# Mutations in a nanobody against BolA

The target was the cell division protein BolA from unclassified Gammaproteobacteria.

Target sequence: MQSLGTGDECTRVAMLQSPVFKGGGMDLAKLEIEMKDQLNADQVELALDGNRLSVLAVASCFSDLNRVKRQQKVYAFLNAFIADGTLHAVSIKALSPEELS

Starting nanobody, numbered sequentially along the chain: QVQLQESGGGSVQAGGSLTLSCAASGYIGVILMMGWFRQAPGKENEGVAAIDFVLDTTTYADSVKGRFTISRDNAKDTVYLRMNSLKPEDTAIYYCASIILDLDTDEASRYWGQGTQVTVSS

Predicted complex (target, then binder):
């Protein structure tokens, strides 16, 4: 059984985000909580190695999105940190729950 | 090989205007953001303006709001920075920056252009 509304929530959350220039550091715990809440995700894991960030996000809304669209939705939470130089690179793994099974 | 090519720099008197452009090429994947950073002698690199290609939103440093305008053309590979009411403190090397998602590795990273000099004299 497919949910017809899952993609709309994922798209709507990402479209409310906009880039800003910021100074200073990034709060990983706050970012993880916000990403999990806004994506209604089963799982969000952030790992920071210096100025490179790895993201695992598992959300049912990704089932309706191709790989590029999934990347874009997750990136929308991170663009300000890449733009201001806090992060130099981001690696994103965005999966649906079915893809974990 | 990713290349960001800036143009449009030069010298102008205070109160004048310049428009910078930056064209991206040689990448495999999608552009997520393009924008401009600048570095004056003896100062830290600072963000000036950026466009988020996913949200189609713009961001400006407080020091340039109302004077600078960033835009992109419909082909999505070129951005422009229109700089009005220029001040001597805007003198810097202006670097184009882009965040590009590599579709082979699923990694987004930032790339830099070579820089273009903008000089504003009193």
């Amino acid at each position: 059984m497919q949910s017809l509304g899952t993609g709309d929530e994922c798209t709507r959350v990402a479209m409310l985000q906009s880039p800003v220039f910021k100074g200073g550091g990034m709060d990983l715990a706050k970012l993880e909580i916000e990403m999990k809440d806004q994506l209604n995700a089963d799982q969000v894991e952030l790992a920071l190695d210096g100025n490179r960030l790895s993201v695992l996000a598992v959300a049912s809304c990704f089932s309706d999105l191709n790989r590029v669209k999934r990347q874009q939705k997750v990136y929308a939470f991170l663009n300000a940190f890449i733009a201001d130089g806090t992060l130099h690179a981001v690696s994103i793994k965005a999966l649906s729950p079915e893809e974990l099974s | 090989q990713v290349q960001l090519q800036e143009s449009g720099g030069g010298s102008v008197q205070a109160g004048g205007s310049l428009t910078l452009s930056c064209a991206a090429s040689g990448y495999i994947g999608v552009i997520l953001m393009m924008g401009w950073f600048r570095q004056a002698p003896g100062k830290e690199n600072e963000g000036v303006a950026a466009i988020d290609f996913v949200l189609d939103t713009t961001t400006y440093a407080d020091s340039v709001k109302g004077r600078f305008t960033i835009s992109r053309d419909n082909a999505k590979d070129t951005v422009y920075l229109r700089m009005n009411s220029l001040k001597p403190e805007d003198t810097a090397i202006y670097y184009c920056a882009s965040i590009i998602l590599d579709l082979d590795t699923d990694e987004a990273s930032r790339y830099w252009g070579q820089g273009t000099q903008v000089t504003v004299s009193s």

All structures and outcomes here were computed with a structural model and remain plausible but untested predictions.

## The CDR loops

The first variant combined M33Q, L55G, A108L and S109Y, and predicted binding was reduced relative to the starting design. Originally, binder M33 in CDR1 had rested on target P19, binder L55 in CDR2 on target M15, and binder A108 in CDR3 had shared a backbone hydrogen bond with target V90. Binder S109 had only grazed the target. The variant could not be placed reliably, and no single mutation could be blamed.

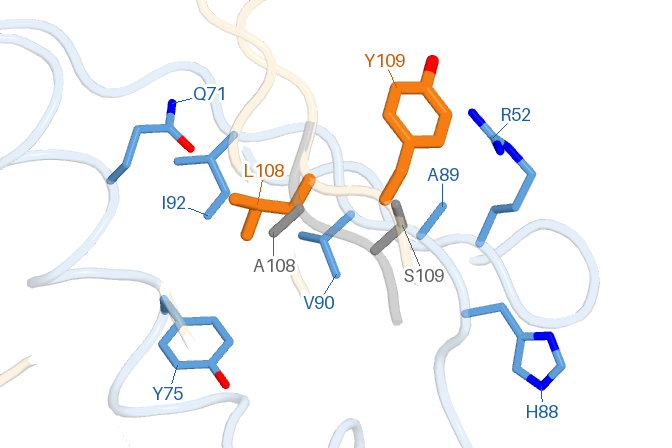
A108L and S109Y near target H88, A89 and V90, with old side chains gray, new ones orange and target residues blue. In every panel, a dashed line is a polar contact in that particular model; the text follows the consensus of the predictions, so the two can differ.

Together, L32Y, L103K, A108G and R110T were predicted to weaken binding greatly. Binder L32 had lain against target Y75, binder L103 against target V68, and binder R110 had hydrogen-bonded to the backbone of target I82 and A83. No dependable pose emerged. Disturbing these contacts may have been costly, as may a flexible glycine in the backbone paired with target V90.

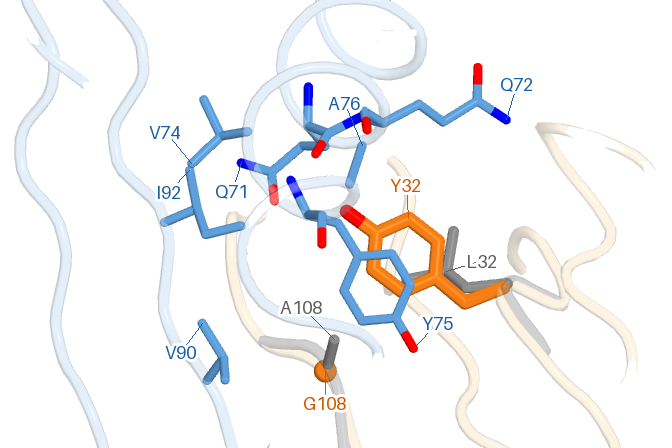
L32Y and A108G, laid onto the earlier design's pose, with target Q71, Y75 and V90.

L101S alone, in CDR3, came out behind in the prediction. The leucine had packed against target Q71, whereas the serine variant had no convincing binding mode. A short polar side chain probably could not cover the same patch of helix. The starting design remained the running best.

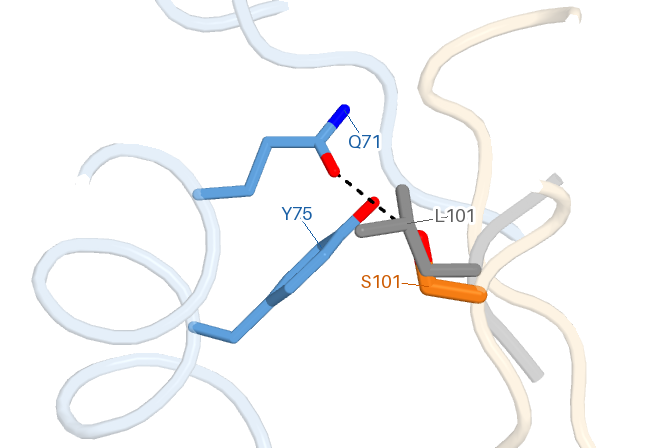
L101S beside target Q71 and Y75.

## Around target Y75 and I82

With M33W and I99F, predicted binding was improved. Binder residue 33 exchanged its contact with target P19 for one with target A83. In CDR3, I99 had touched target Y75, I82 and A83; the phenylalanine gave up A83 but extended to target H88, A89 and V90. Larger aromatic side chains plausibly filled the space between helix and strand, outweighing binder R110's lost hydrogen bond to target A83. Their separate contributions were unknown, and both were carried forward.

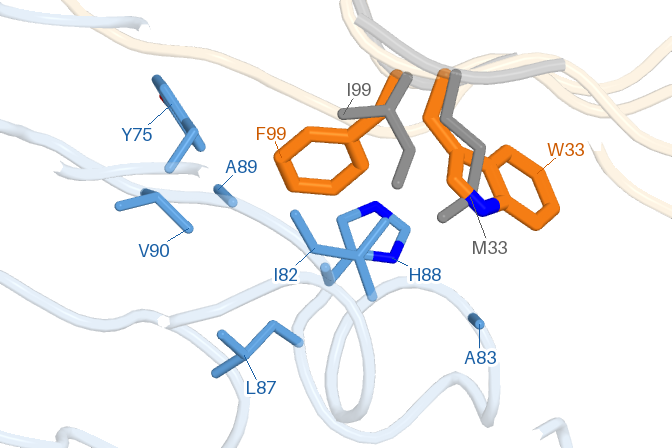
I99F and M33W with target Y75, I82, A83, H88 and V90.

A108V was expected to hurt and was set aside. The backbone hydrogen bond to target V90 survived, and binder R110 gained a bond to target H88, but binder F99 lost contact with target H88, A89 and V90. Valine branches right beside the backbone and may have crowded the phenylalanine away from the strand.

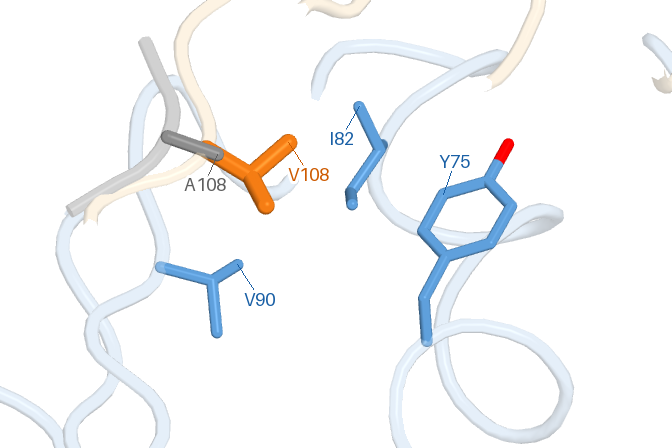
A108V near target Y75, I82 and V90.

L32F, in CDR1, was predicted to strengthen binding and joined the running best. Leucine had touched only target Y75, while phenylalanine also reached target Q71. In CDR2, binder D52 gained packing and a hydrogen bond with target Y75, and binder L55 met target N79. The broad ring probably helped seat both loops along the helix.

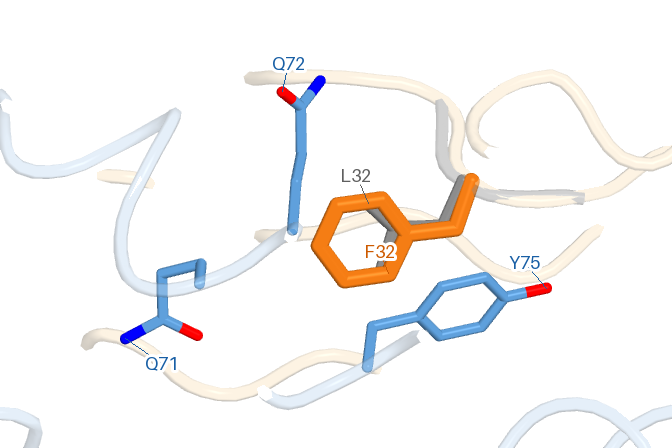
L32F against target Q71, Q72 and Y75.

## CDR3 along target H88 to V90

R110M left predicted binding essentially unchanged and was not kept. Arginine's hydrogen bond to the backbone of target I82 gave way to methionine packing against that residue, while the backbone pairing with target H88 persisted. A nonpolar contact apparently made up for a polar one.

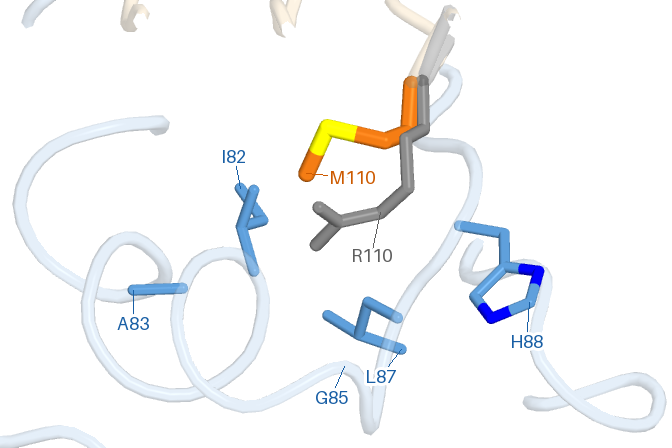
R110M beside target I82 and H88.

A108Q came out ahead in the prediction and became the running best. Like alanine, glutamine paired its backbone with target V90, but it also packed against that valine and hydrogen-bonded to target Q71. Binder F32 picked up target Q72, and binder L55 reached target A76. Unlike the valine tried here earlier, glutamine is slender near the backbone, which probably let it carry its amide out to a partner without crowding.

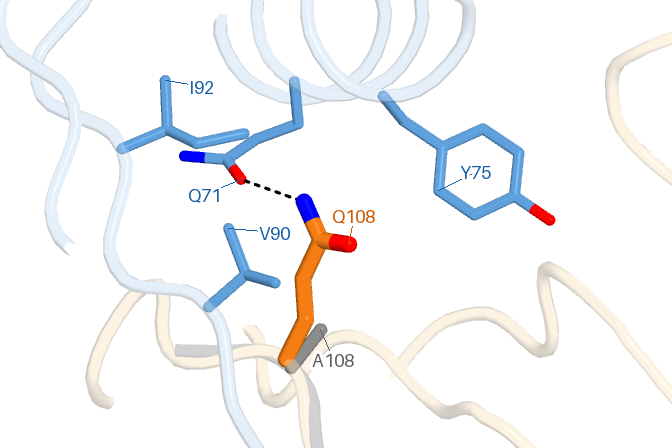
A108Q with target Q71, Y75, V90 and I92.

A variant with V30I, F32L, S109R and R110E was expected to be a weaker binder and was dropped. Binder residue 30 still touched target V68, and binder residue 109 still only skimmed target H88 and A89. The return to leucine at binder position 32 gave up target Q71 and Q72, and binder L55 lost target A76 and N79. Binder E110 held on to target H88 but lacked arginine's hydrogen bonds to the backbone of target I82 and L87, as expected of a carboxylate that cannot donate to carbonyls. The earlier L32F result suggested that the reversal explained part of the loss.

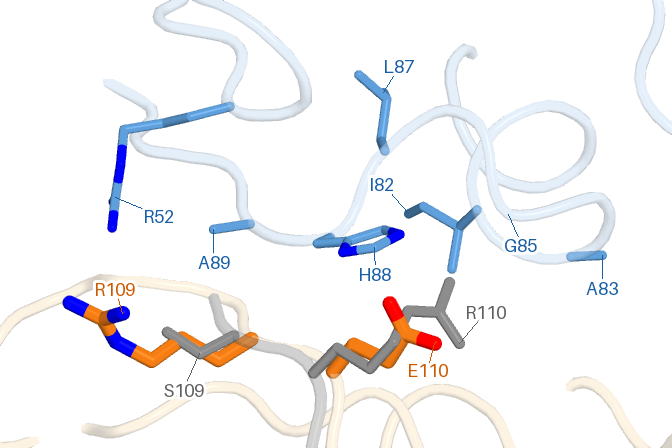
R110E and S109R near target I82, L87, H88 and A89.

The combination of F53Y, I100R, S109K and R110M improved predicted binding, and all four were carried forward. Binder residues 53 in CDR2 and 100 in CDR3 had no consistent target contact before or after, and binder K109 stayed at the margin. Binder M110 replaced arginine's side-chain hydrogen bonds with packing against target I82, keeping its contacts with target H88. The binder's framework residue F37 gained target A83 and G85, while binder A50 left target F21 and binder F99 shifted from target H88 and A89 toward Y75. R110M alone had been neutral in an earlier background, and the contacts did not clearly explain the gain.

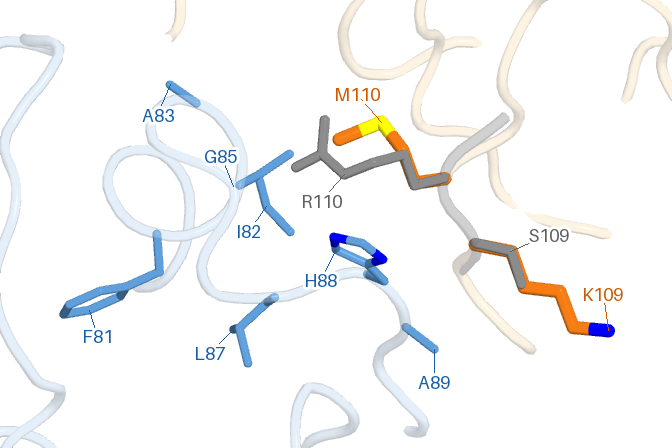
R110M and S109K near target I82, G85, H88 and A89.

## CDR1 and CDR2 on the target helix

Pairing F32Y with D52S sharply reduced predicted binding. Binder F32 had covered target Q71, Q72 and Y75, and binder D52 had hydrogen-bonded to target Y75 and N79. The variant had no trustworthy pose. Serine may have been too short to keep those bonds, or the tyrosine hydroxyl may have fitted poorly. Both variants carrying binder Y32 fared badly, but neither isolated it.

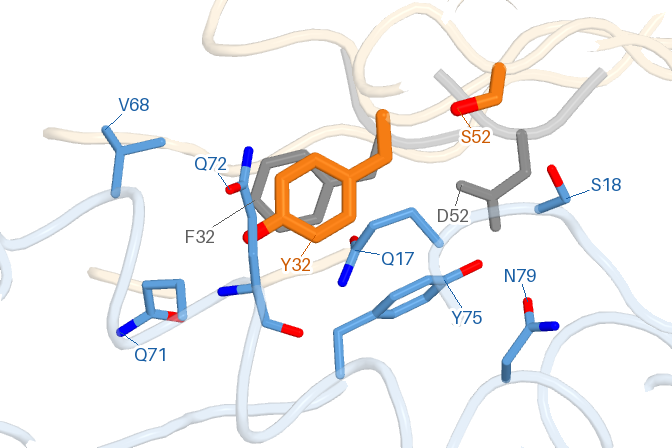
F32Y and D52S with target Q71, Q72, Y75 and N79.

D52R by itself fell far behind in the prediction, leaving the running best as it was. A compact, negatively charged partner for target Y75 and N79 became a long, positively charged one, and the complex could no longer be modelled with confidence. Arginine probably could neither fit the space nor accept the hydrogen bonds.

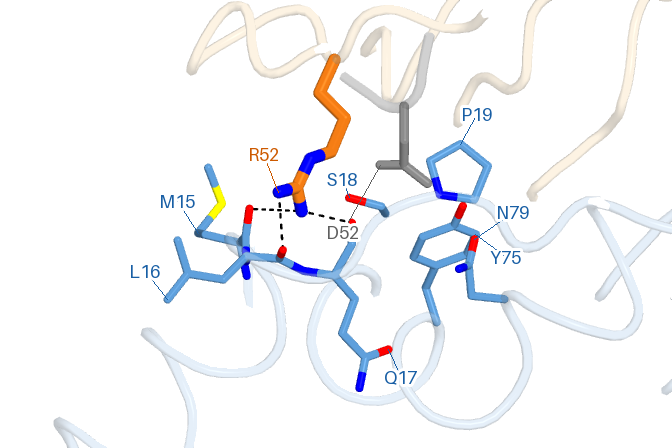
D52R near target P19, Y75 and N79.

## CDR3 near target R67 and Y75

L103T made no appreciable difference to predicted binding and was not adopted. Leucine and threonine both hydrogen-bonded to target R67 through the binder's backbone, which likely explained why a smaller, more polar side chain was tolerated.

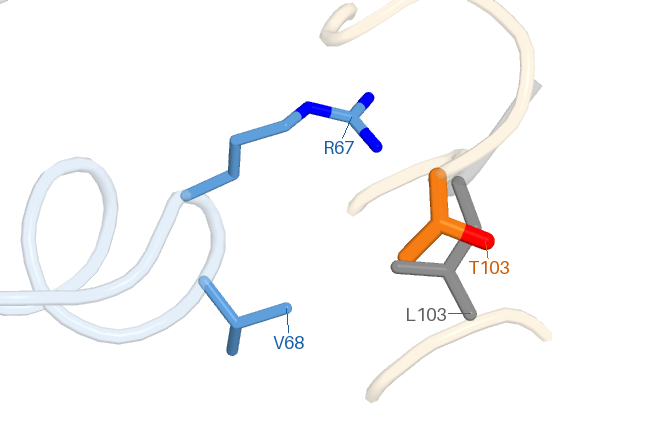
L103T beside target R67 and V68.

F99L came out about level in the prediction, so phenylalanine stayed. Leucine retained target Y75 and I82 but no longer reached target V90. Hydrophobic contact with the helical residues seemed sufficient in this background, perhaps because binder Q108 also covered target V90.

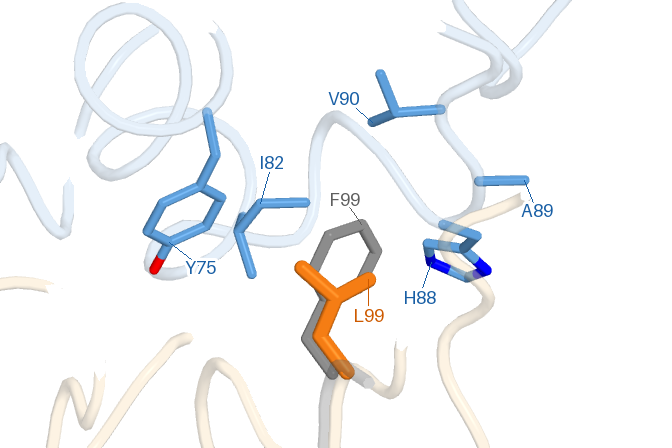
F99L with target Y75, I82 and V90.

With L103I, predicted binding was effectively unchanged, and the running best kept its leucine. The backbone hydrogen bond to target R67 remained, and binder D106 gained packing against target Q71 without evident benefit. This again suggested that the main chain mattered most at this position.

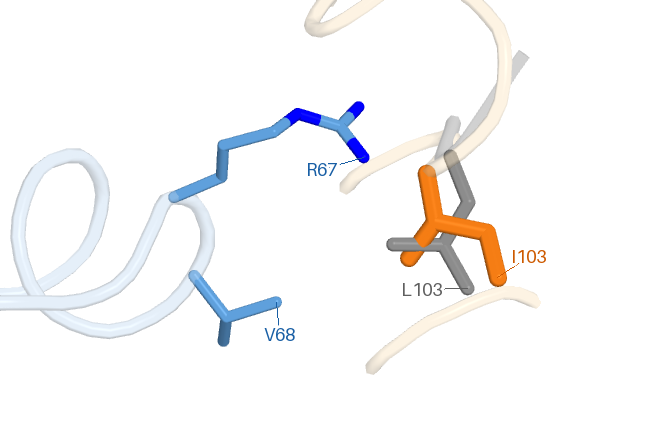
L103I beside target R67 and V68.

## CDR2 at target Y75 and N79

D52N was expected to hurt binding severely. The aspartate had packed against target Y75 and hydrogen-bonded to it and to target N79; with asparagine, no reliable pose was found. Asparagine is nearly the same size, but it is neutral and swaps an accepting oxygen for a donating NH2 group. The carboxylate's charge or hydrogen-bonding pattern therefore appeared to matter beyond its shape, consistent with the serine and arginine variants.

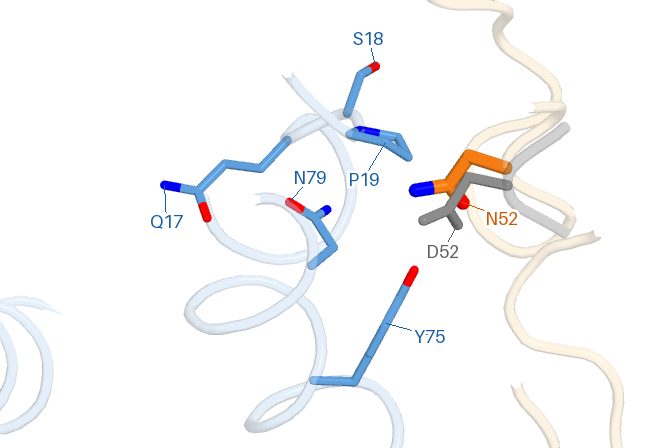
D52N near target Y75 and N79.

## The whole interface

The best design overall carried L32F, M33W, F53Y, I99F, I100R, A108Q, S109K and R110M, and was expected to be a much stronger binder than the starting nanobody.

Its sequence: QVQLQESGGGSVQAGGSLTLSCAASGYIGVIFWMGWFRQAPGKENEGVAAIDYVLDTTTYADSVKGRFTISRDNAKDTVYLRMNSLKPEDTAIYYCASFRLDLDTDEQKMYWGQGTQVTVSS

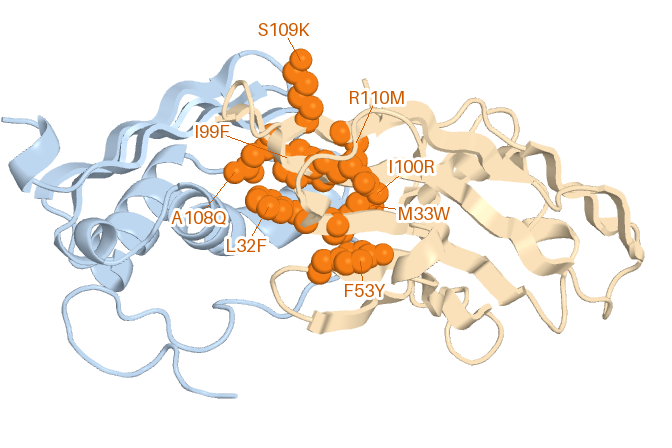
The whole complex, with the target pale blue, the binder pale orange and side chains that differ from the start as orange spheres.

The predictions favored a binder that covered the target's helical surface from R67 to A83 while pairing its CDR3 backbone with target H88 and V90. The clearest preference was for aspartate at binder position 52, facing target Y75 and N79. Also favored were phenylalanine at binder position 32, leucine over serine at 101, and glutamine at 108 to bridge target Q71 and V90.

Binder W33 and F99 were favored as a pair around target I82, although leucine later served about as well at 99. Binder position 110 accepted methionine or arginine, and 103 accepted leucine, isoleucine or threonine. Binder D106 formed a modelled salt bridge with target R67 but was never varied.

The predictions argued against replacing binder D52, even with asparagine, shrinking L101 to serine, or putting the β-branched valine at 108. Tyrosine at 32 and glutamate at 110 were suspect, though only from variants with several mutations.